Student: How does the starting design sit on its target?

Tutor: It is a 78-residue minibinder resting two helices and their connecting loop on a Betaproteobacteria protein annotated as containing an aldehyde oxidase/xanthine dehydrogenase second molybdopterin binding domain. All structures and binding outcomes here are computed, not measured.

Student: The target sequence is MTSPVNVAFDLAGAETKIIPMNRWGYPAYGIGVKTGSALVEGTLDKVNRVPAIDVVWFTLNDEAGAPLAAVTGGIVDIQETPLEAMRITATGATSGNVMQTGGS

The starting binder is SLRNFAQLIKRALQLMAANLRDNDKVLHRIANLIQKAQNAKSRKELKKVVKELLEIAKKYPFNKETKKKIEEVKKAAN

Folding the sequences together gives this model.
């Protein structure tokens, strides 16, 4: 059994935030942006065990299979490989949340 | 096209990662290969990614869907 993930982000300016996901969970994710613009990347590395410089980040895909562009407003649903973490990169004040469906 | 080939490779790698959730070392290799595929500028670079993909494919069992995608990648690399 895996718990759902729902983590808010509220970034005051150009900055990056890492949000842990559950690699053993269901690989369906939601990204909602209320204000601003968030580029979202994923990793398969354990961000709490791998030195930050060694963590490999890659572009996620949208539902059409194309590279996921920065999210502005609204919600984007994505189906991915099970991720260890997402990385949110903002260029200015940005708020929203990321979600991972719970399951077993 | 080059982009379509890269996307096919990336999809195969994603499916392979879902089959190997408990193997941190191999997952790190797969993440590197995904990054290389999405950043590749030539078919030659993508073929190198496929070579490493196939090395992983030999070592571990994969479900039917994943095996099918790996075969699609092999055909596209010809």
């Amino acid at each position: 059994m895996t718990s759902p993930v729902n983590v808010a982000f509220d970034l005051a300016g150009a900055e990056t935030k890492i949000i842990p996901m559950n690699r053993w969970g269901y690989p369906a994710y939601g990204i909602g942006v209320k204000t601003g613009s968030a580029l979202v990347e994923g990793t398969l590395d354990k961000v709490n065990r791998v030195p930050a410089i060694d963590v490999v980040w890659f572009t996620l895909n949208d539902e059409a299979g194309a590279p996921l562009a920065a999210v502005t407003g609204g919600i984007v649903d994505i189906q991915e490989t099970p991720l260890e973490a997402m990385r949110i990169t903002a260029t200015g004040a940005t708020s929203g949340n990321v979600m991972q469906t719970g399951g077993s | 096209s080059l982009r379509n080939f890269a996307q096919l490779i990336k999809r195969a790698l994603q499916l392979m990662a879902a089959n190997l959730r408990d193997n941190d070392k191999v997952l790190h290799r797969i993440a590197n290969l995904i990054q290389k595929a999405q950043n590749a500028k030539s078919r030659k670079e993508l073929k190198k990614v496929v070579k490493e993909l196939l090395e992983i494919a030999k070592k571990y069992p994969f479900n039917k869907e994943t095996k099918k995608k790996i075969e699609e990648v092999k055909k596209a690399a010809n």

Which parts meet?

Tutor: Helix 1 reaches target Thr59, Asn61 and Glu80 to Pro82, and the loop meets target Arg23 and Trp24. Helix 2 covers the target's hydrophobic Leu44, Val56 and Phe58. Each round edits the parent, the best design so far.

Student: We begin with L27Q and A31V. Binder Leu27 touches target Arg23 and Leu44, and Ala31 touches Leu44, Val56 and Phe58.

Tutor: The pair is predicted to be very harmful, and no reliable complex emerges. Glutamine may suit the hydrophobic surface poorly, or valine may crowd it.

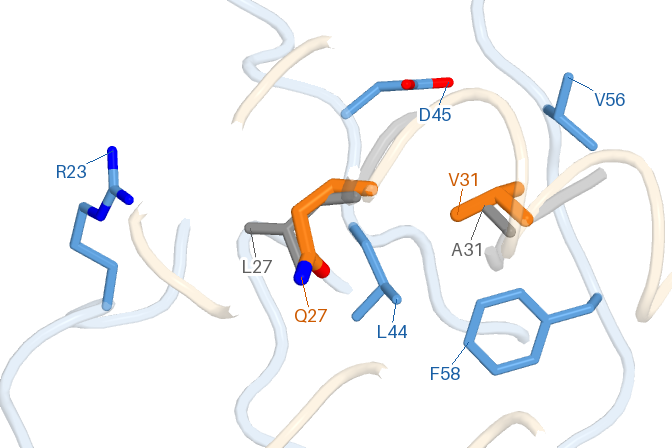
A31V and L27Q near target Leu44, Val56 and Phe58, with old side chains gray, new ones orange and target residues blue. Here and below, any dashes link polar atoms that lie close in one sampled model; some don't hold up in repeat predictions, and the text doesn't count them.

Student: What about R21M and I34M? Binder Arg21 hydrogen-bonds to the target backbone from Arg23 to Gly25, and Ile34 rests on target Phe58.

Tutor: These are predicted to be harmless but no gain, so the parent stays. Met21 lies against target Arg23 and Trp24, and Met34 keeps Phe58. Packing may offset the lost hydrogen bonds.

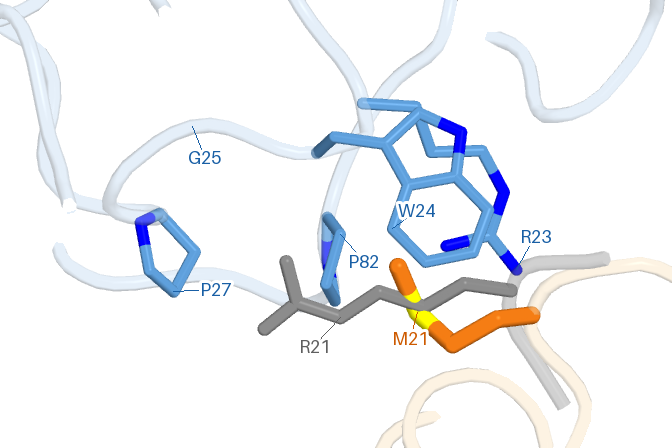
R21M beside target Arg23, Trp24 and Gly25.

Student: Next come Q14R and Q35R. Binder Gln14 hydrogen-bonds to target Glu80 and Thr81, while Gln35 touches target Val56 and bonds to Trp57's backbone.

Tutor: This is predicted to be helpful and becomes the parent. Arg14 forms a salt bridge with target Glu80 and reaches Thr59's backbone, while binder Lys10 loses its hydrogen bonds. Arg35 keeps only Val56. The new charge pair is the likeliest benefit, though neither replacement is isolated.

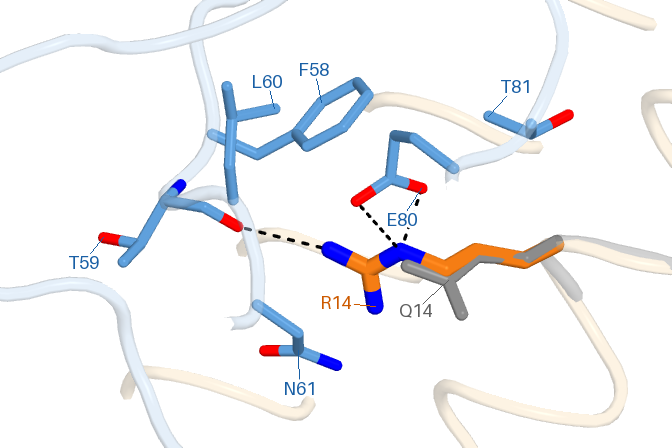
Q14R among target Thr59, Glu80 and Thr81.

Student: And R21K with D22T? Both binder residues lean on target Trp24, and Arg21 also bonds to its backbone.

Tutor: That is predicted to be harmful. Both still touch Trp24, but Lys21 loses the hydrogen bond and the packing against target Arg23. Positive charge alone apparently cannot substitute for arginine, though Thr22 may share the blame.

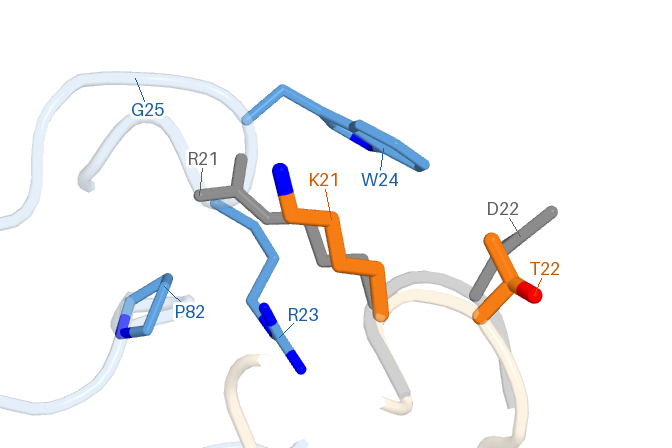
R21K and D22T beside target Arg23 and Trp24.

Student: What of Q7N and L27F? Binder Gln7 grazes target Gly65 and Ala66, and Leu27 lies against target Arg23 and Leu44.

Tutor: They are predicted to be severely harmful, leaving no dependable binding pose. Since position 7 is peripheral, I suspect the bulky ring at 27.

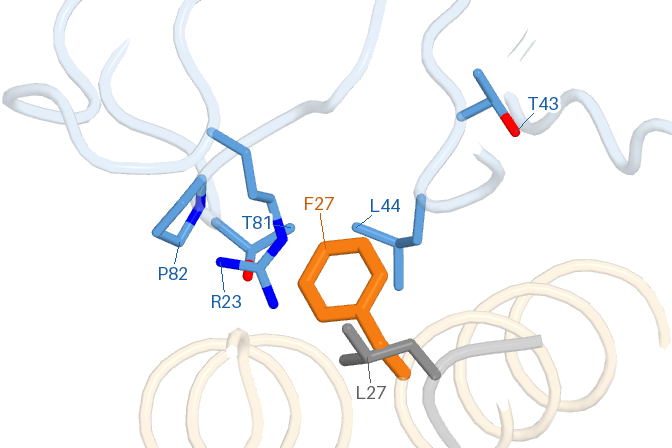
L27F laid onto the parent's pose near target Arg23 and Leu44.

Student: Now take A31S and I34F. Binder Ala31 sits on the hydrophobic patch, and Ile34 meets its Phe58.

Tutor: The combination is predicted to be very harmful. Ser31 bonds to target Leu44's backbone, Phe34 spreads across Leu44, Phe58 and Thr81, and binder Arg14 loses target Thr59. Burying a hydroxyl or fitting a large ring may cost more than the added contacts return.

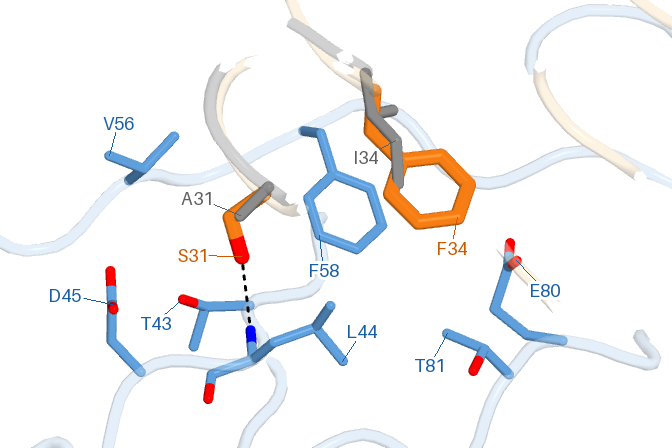
A31S and I34F against target Leu44, Val56 and Phe58.

Student: How about R14E and L20E? Binder Arg14 pairs with target Glu80, and Leu20 only brushes target Arg23.

Tutor: This round is predicted to be harmful. Glu14 keeps only its packing on target Thr81, and Glu20 remains marginal. Replacing a salt bridge with neighboring negative charges probably explains it.

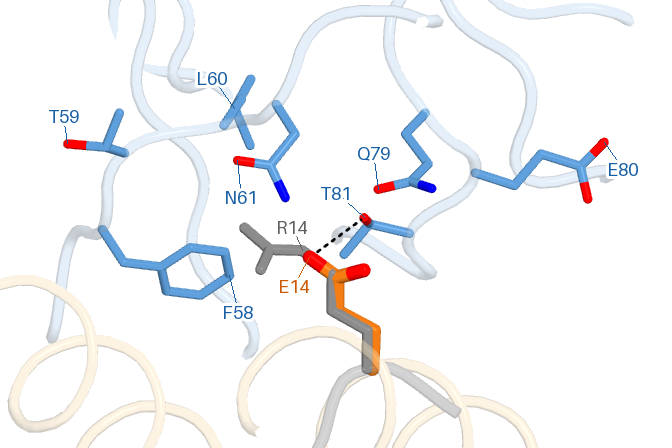
R14E near target Thr59, Glu80 and Thr81.

Student: Then there are Q7R and K10G. Binder Gln7 skims target Gly65 and Ala66, and Lys10 now hardly reaches target Asn61.

Tutor: Together they are predicted to be very helpful, giving a new parent. Arg7 settles against Gly65 and Ala66, Gly10 has no stable contact, and binder Leu20's backbone bonds to target Arg23. Removing lysine might relieve crowding near binder Arg14, but the contacts do not clearly explain so large a gain.

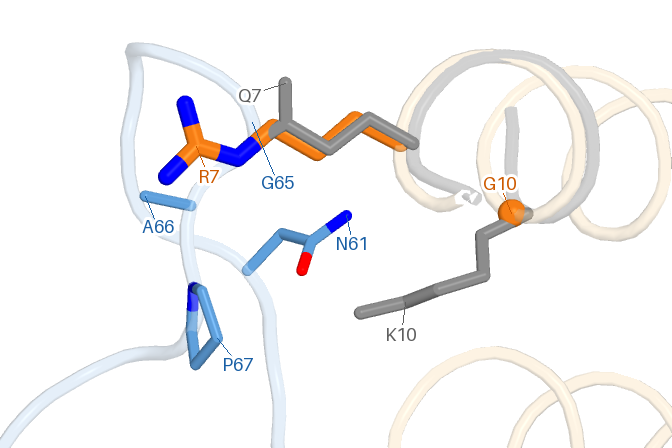
Q7R and K10G near target Asn61, Gly65 and Ala66.

Student: What happens with R7I and R21D? Binder Arg7 has that new packing, and Arg21 lies along target Arg23, Trp24 and Pro82.

Tutor: The change is predicted to be severely harmful, with no trustworthy pose. Aspartate is probably too short for that packing and may repel backbone carbonyls, though isoleucine could contribute.

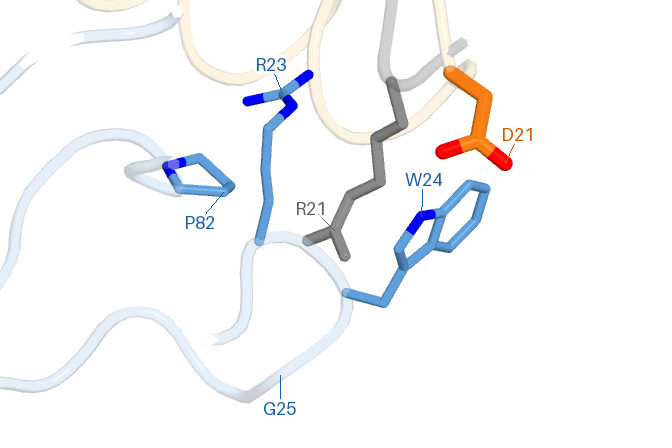
R21D laid onto the parent's pose near target Arg23, Trp24 and Pro82.

Student: And I30T with A31K? Both binder residues touch target Leu44, and Ala31 also meets Val56 and Phe58.

Tutor: These are predicted to be very harmful, and the complex is left uncertain. Threonine reduces hydrophobic cover, while lysine would push a long, charged side chain into a snug nonpolar site.

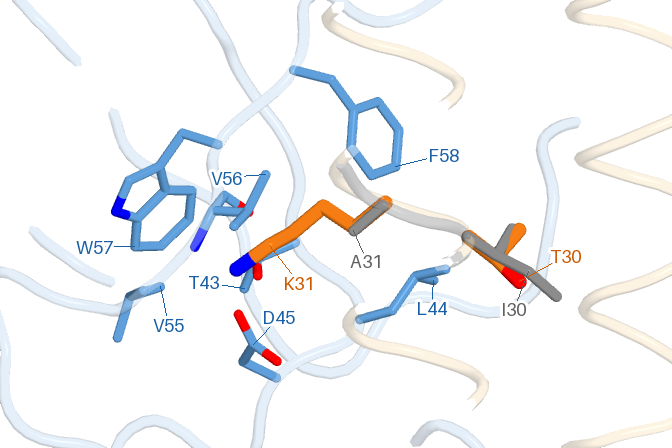
A31K and I30T laid onto the parent's pose by target Leu44, Val56 and Phe58.

Student: Consider A17E and R35Q. Binder Ala17's backbone bonds to target Arg23, and Arg35 rests on target Val56.

Tutor: That pairing is predicted to be strongly harmful, without a credible pose. Gln35 was accommodated in the starting design, so glutamate near the target's nonpolar Leu44 and Pro82 is the likelier problem.

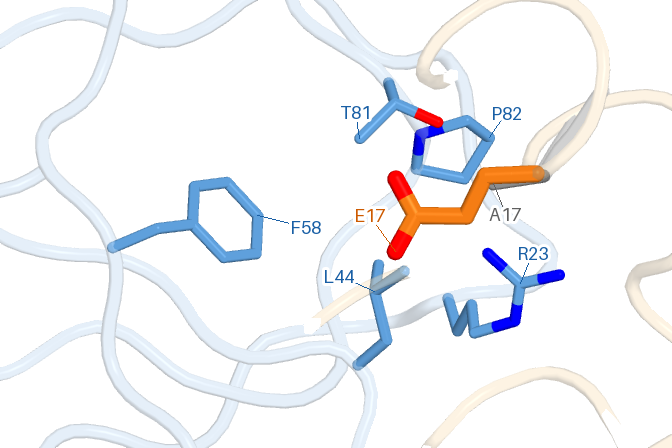
A17E laid onto the parent's pose near target Arg23, Leu44 and Pro82.

Student: What about R35K and Q38H? Binder Arg35 touches target Val56, and Gln38 hydrogen-bonds to target Thr59's backbone.

Tutor: They are predicted to be harmless, and the parent stands. Lys35 keeps Val56, while His38 packs against target Thr59 and Pro67 without the hydrogen bond, which therefore seems replaceable.

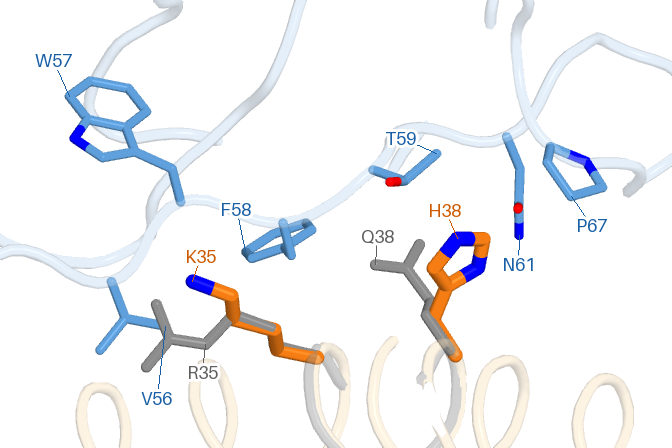
Q38H and R35K near target Val56, Thr59 and Pro67.

Student: Next are R7Q and E55K. Binder Arg7 contacts target Gly65 and Ala66, while Glu55, on helix 3, has no lasting target contact.

Tutor: This is predicted to be harmless, with no real change. Gln7 still touches Gly65, and Lys55 stays off the interface. That suggests K10G supplied much of the earlier gain, unless Lys55 masks a loss.

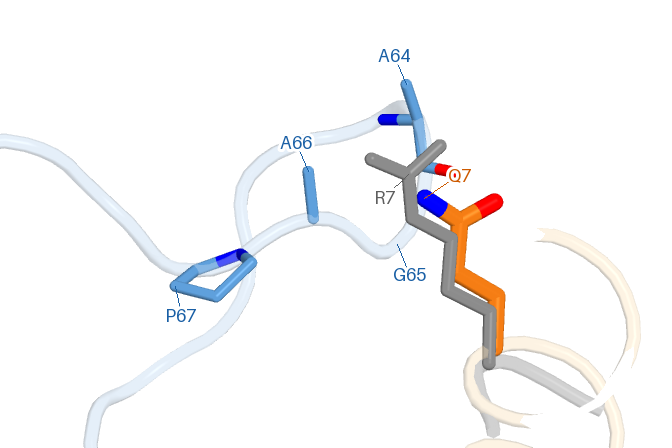
R7Q beside target Gly65 and Ala66.

Student: And R21M with I34K? Binder Arg21 holds the target's Arg23 and Trp24, and Ile34 covers target Phe58.

Tutor: Here the pair is predicted to be very harmful. Met21 keeps Trp24. Lys34 still touches Phe58 but pairs with target Glu80, and binder Arg14 loses its salt bridge and hydrogen bonds. Met21 was tolerated in another parent, so competition from Lys34 is the likelier cause.

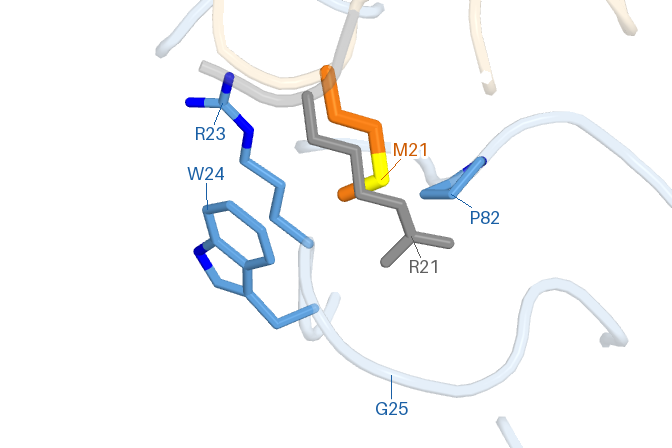
R21M near target Arg23, Trp24 and Pro82.

Student: How do A17V and R35Q fare? Binder Ala17 bonds through its backbone to target Arg23, and Arg35 meets target Val56.

Tutor: They are predicted to be harmful. Gln35 regains target Trp57's backbone. Val17 touches target Leu44, Thr81 and Pro82, but the Arg23 bonds from binder positions 17 and 20 disappear, as does binder Ala18's packing. Extra bulk may wedge the helix away.

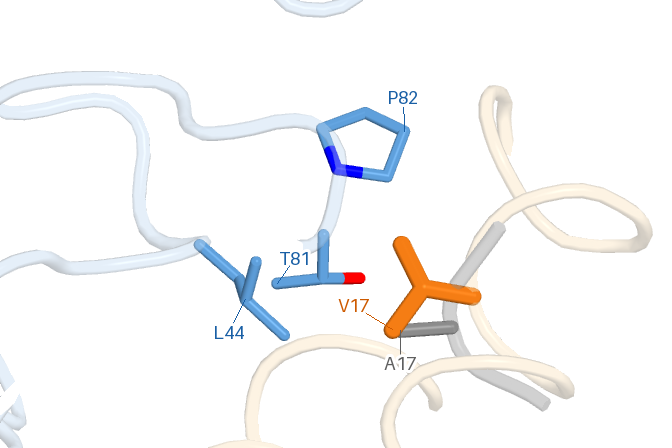
A17V against target Leu44, Thr81 and Pro82.

Student: What about R7K and R35K? Binder Arg7 lies on target Gly65 and Ala66, and Arg35 on target Val56.

Tutor: The replacements are predicted to be harmless, though no improvement. Both lysines preserve those contacts, so arginine's particular tip seems unnecessary at either site.

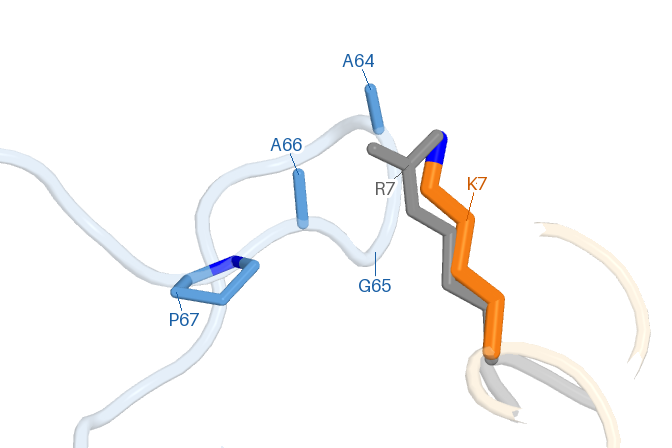
R7K beside target Gly65 and Ala66.

Student: And A31G with N32S? Binder Ala31 nestles among target Leu44, Val56 and Phe58, and Asn32 touches Val56.

Tutor: These are predicted to be harmless, leaving the parent in place. Both contacts become faint, while binder His28 gains packing on target Val56. Position 31 seems to tolerate shrinking better than growing.

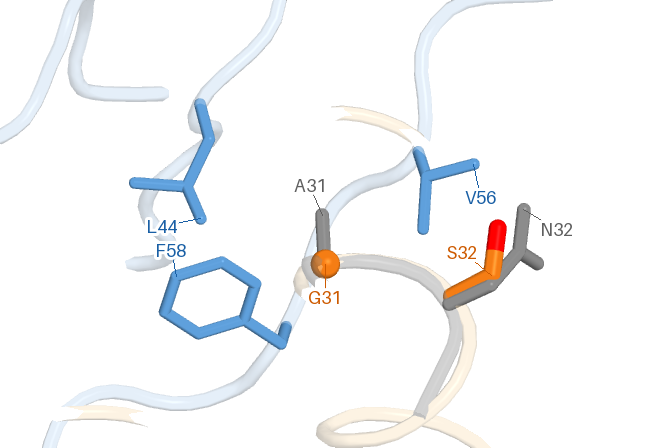
A31G and N32S near target Leu44, Val56 and Phe58.

Student: Which design comes out best?

Tutor: The one carrying Q7R, K10G, Q14R and Q35R. It is predicted to bind far better than the start, with a confidently modelled interface.

Its sequence is SLRNFARLIGRALRLMAANLRDNDKVLHRIANLIRKAQNAKSRKELKKVVKELLEIAKKYPFNKETKKKIEEVKKAAN

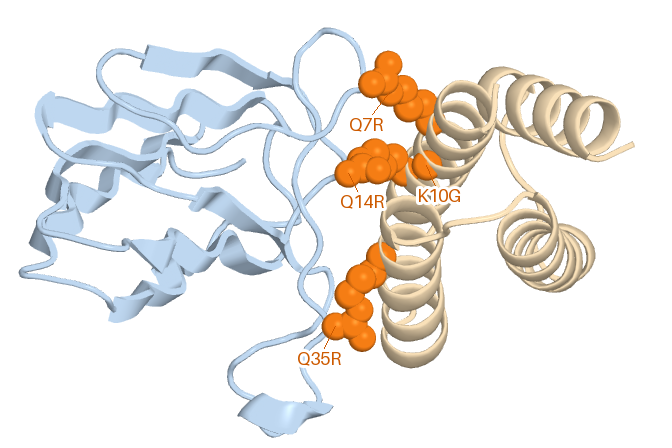
The final complex, with the target pale blue, the binder pale orange and side chains that differ from the start as orange spheres.

Student: So what does this target want from a binder?

Tutor: The predictions favor hydrophobic, nonaromatic side chains at binder positions 27, 30 and 34 over target Leu44 and Phe58, with alanine or glycine at 31 and alanine at 17. They favor Arg14 pairing with target Glu80, probably Gly10 nearby, and Arg21 along target Arg23 and Trp24, although methionine can serve there. Binder Asp24 and His28 supply polar contacts to target Lys46 and Asp45, but are never varied. Positions 7, 35 and 38 accept some alternative polar residues.

They disfavor bulk at 17 and 31, charged or polar groups on the hydrophobic patch, acids at 14, 17 or 21, and a lysine competing for target Glu80. Because replacements come in pairs, each single-position preference remains an inference.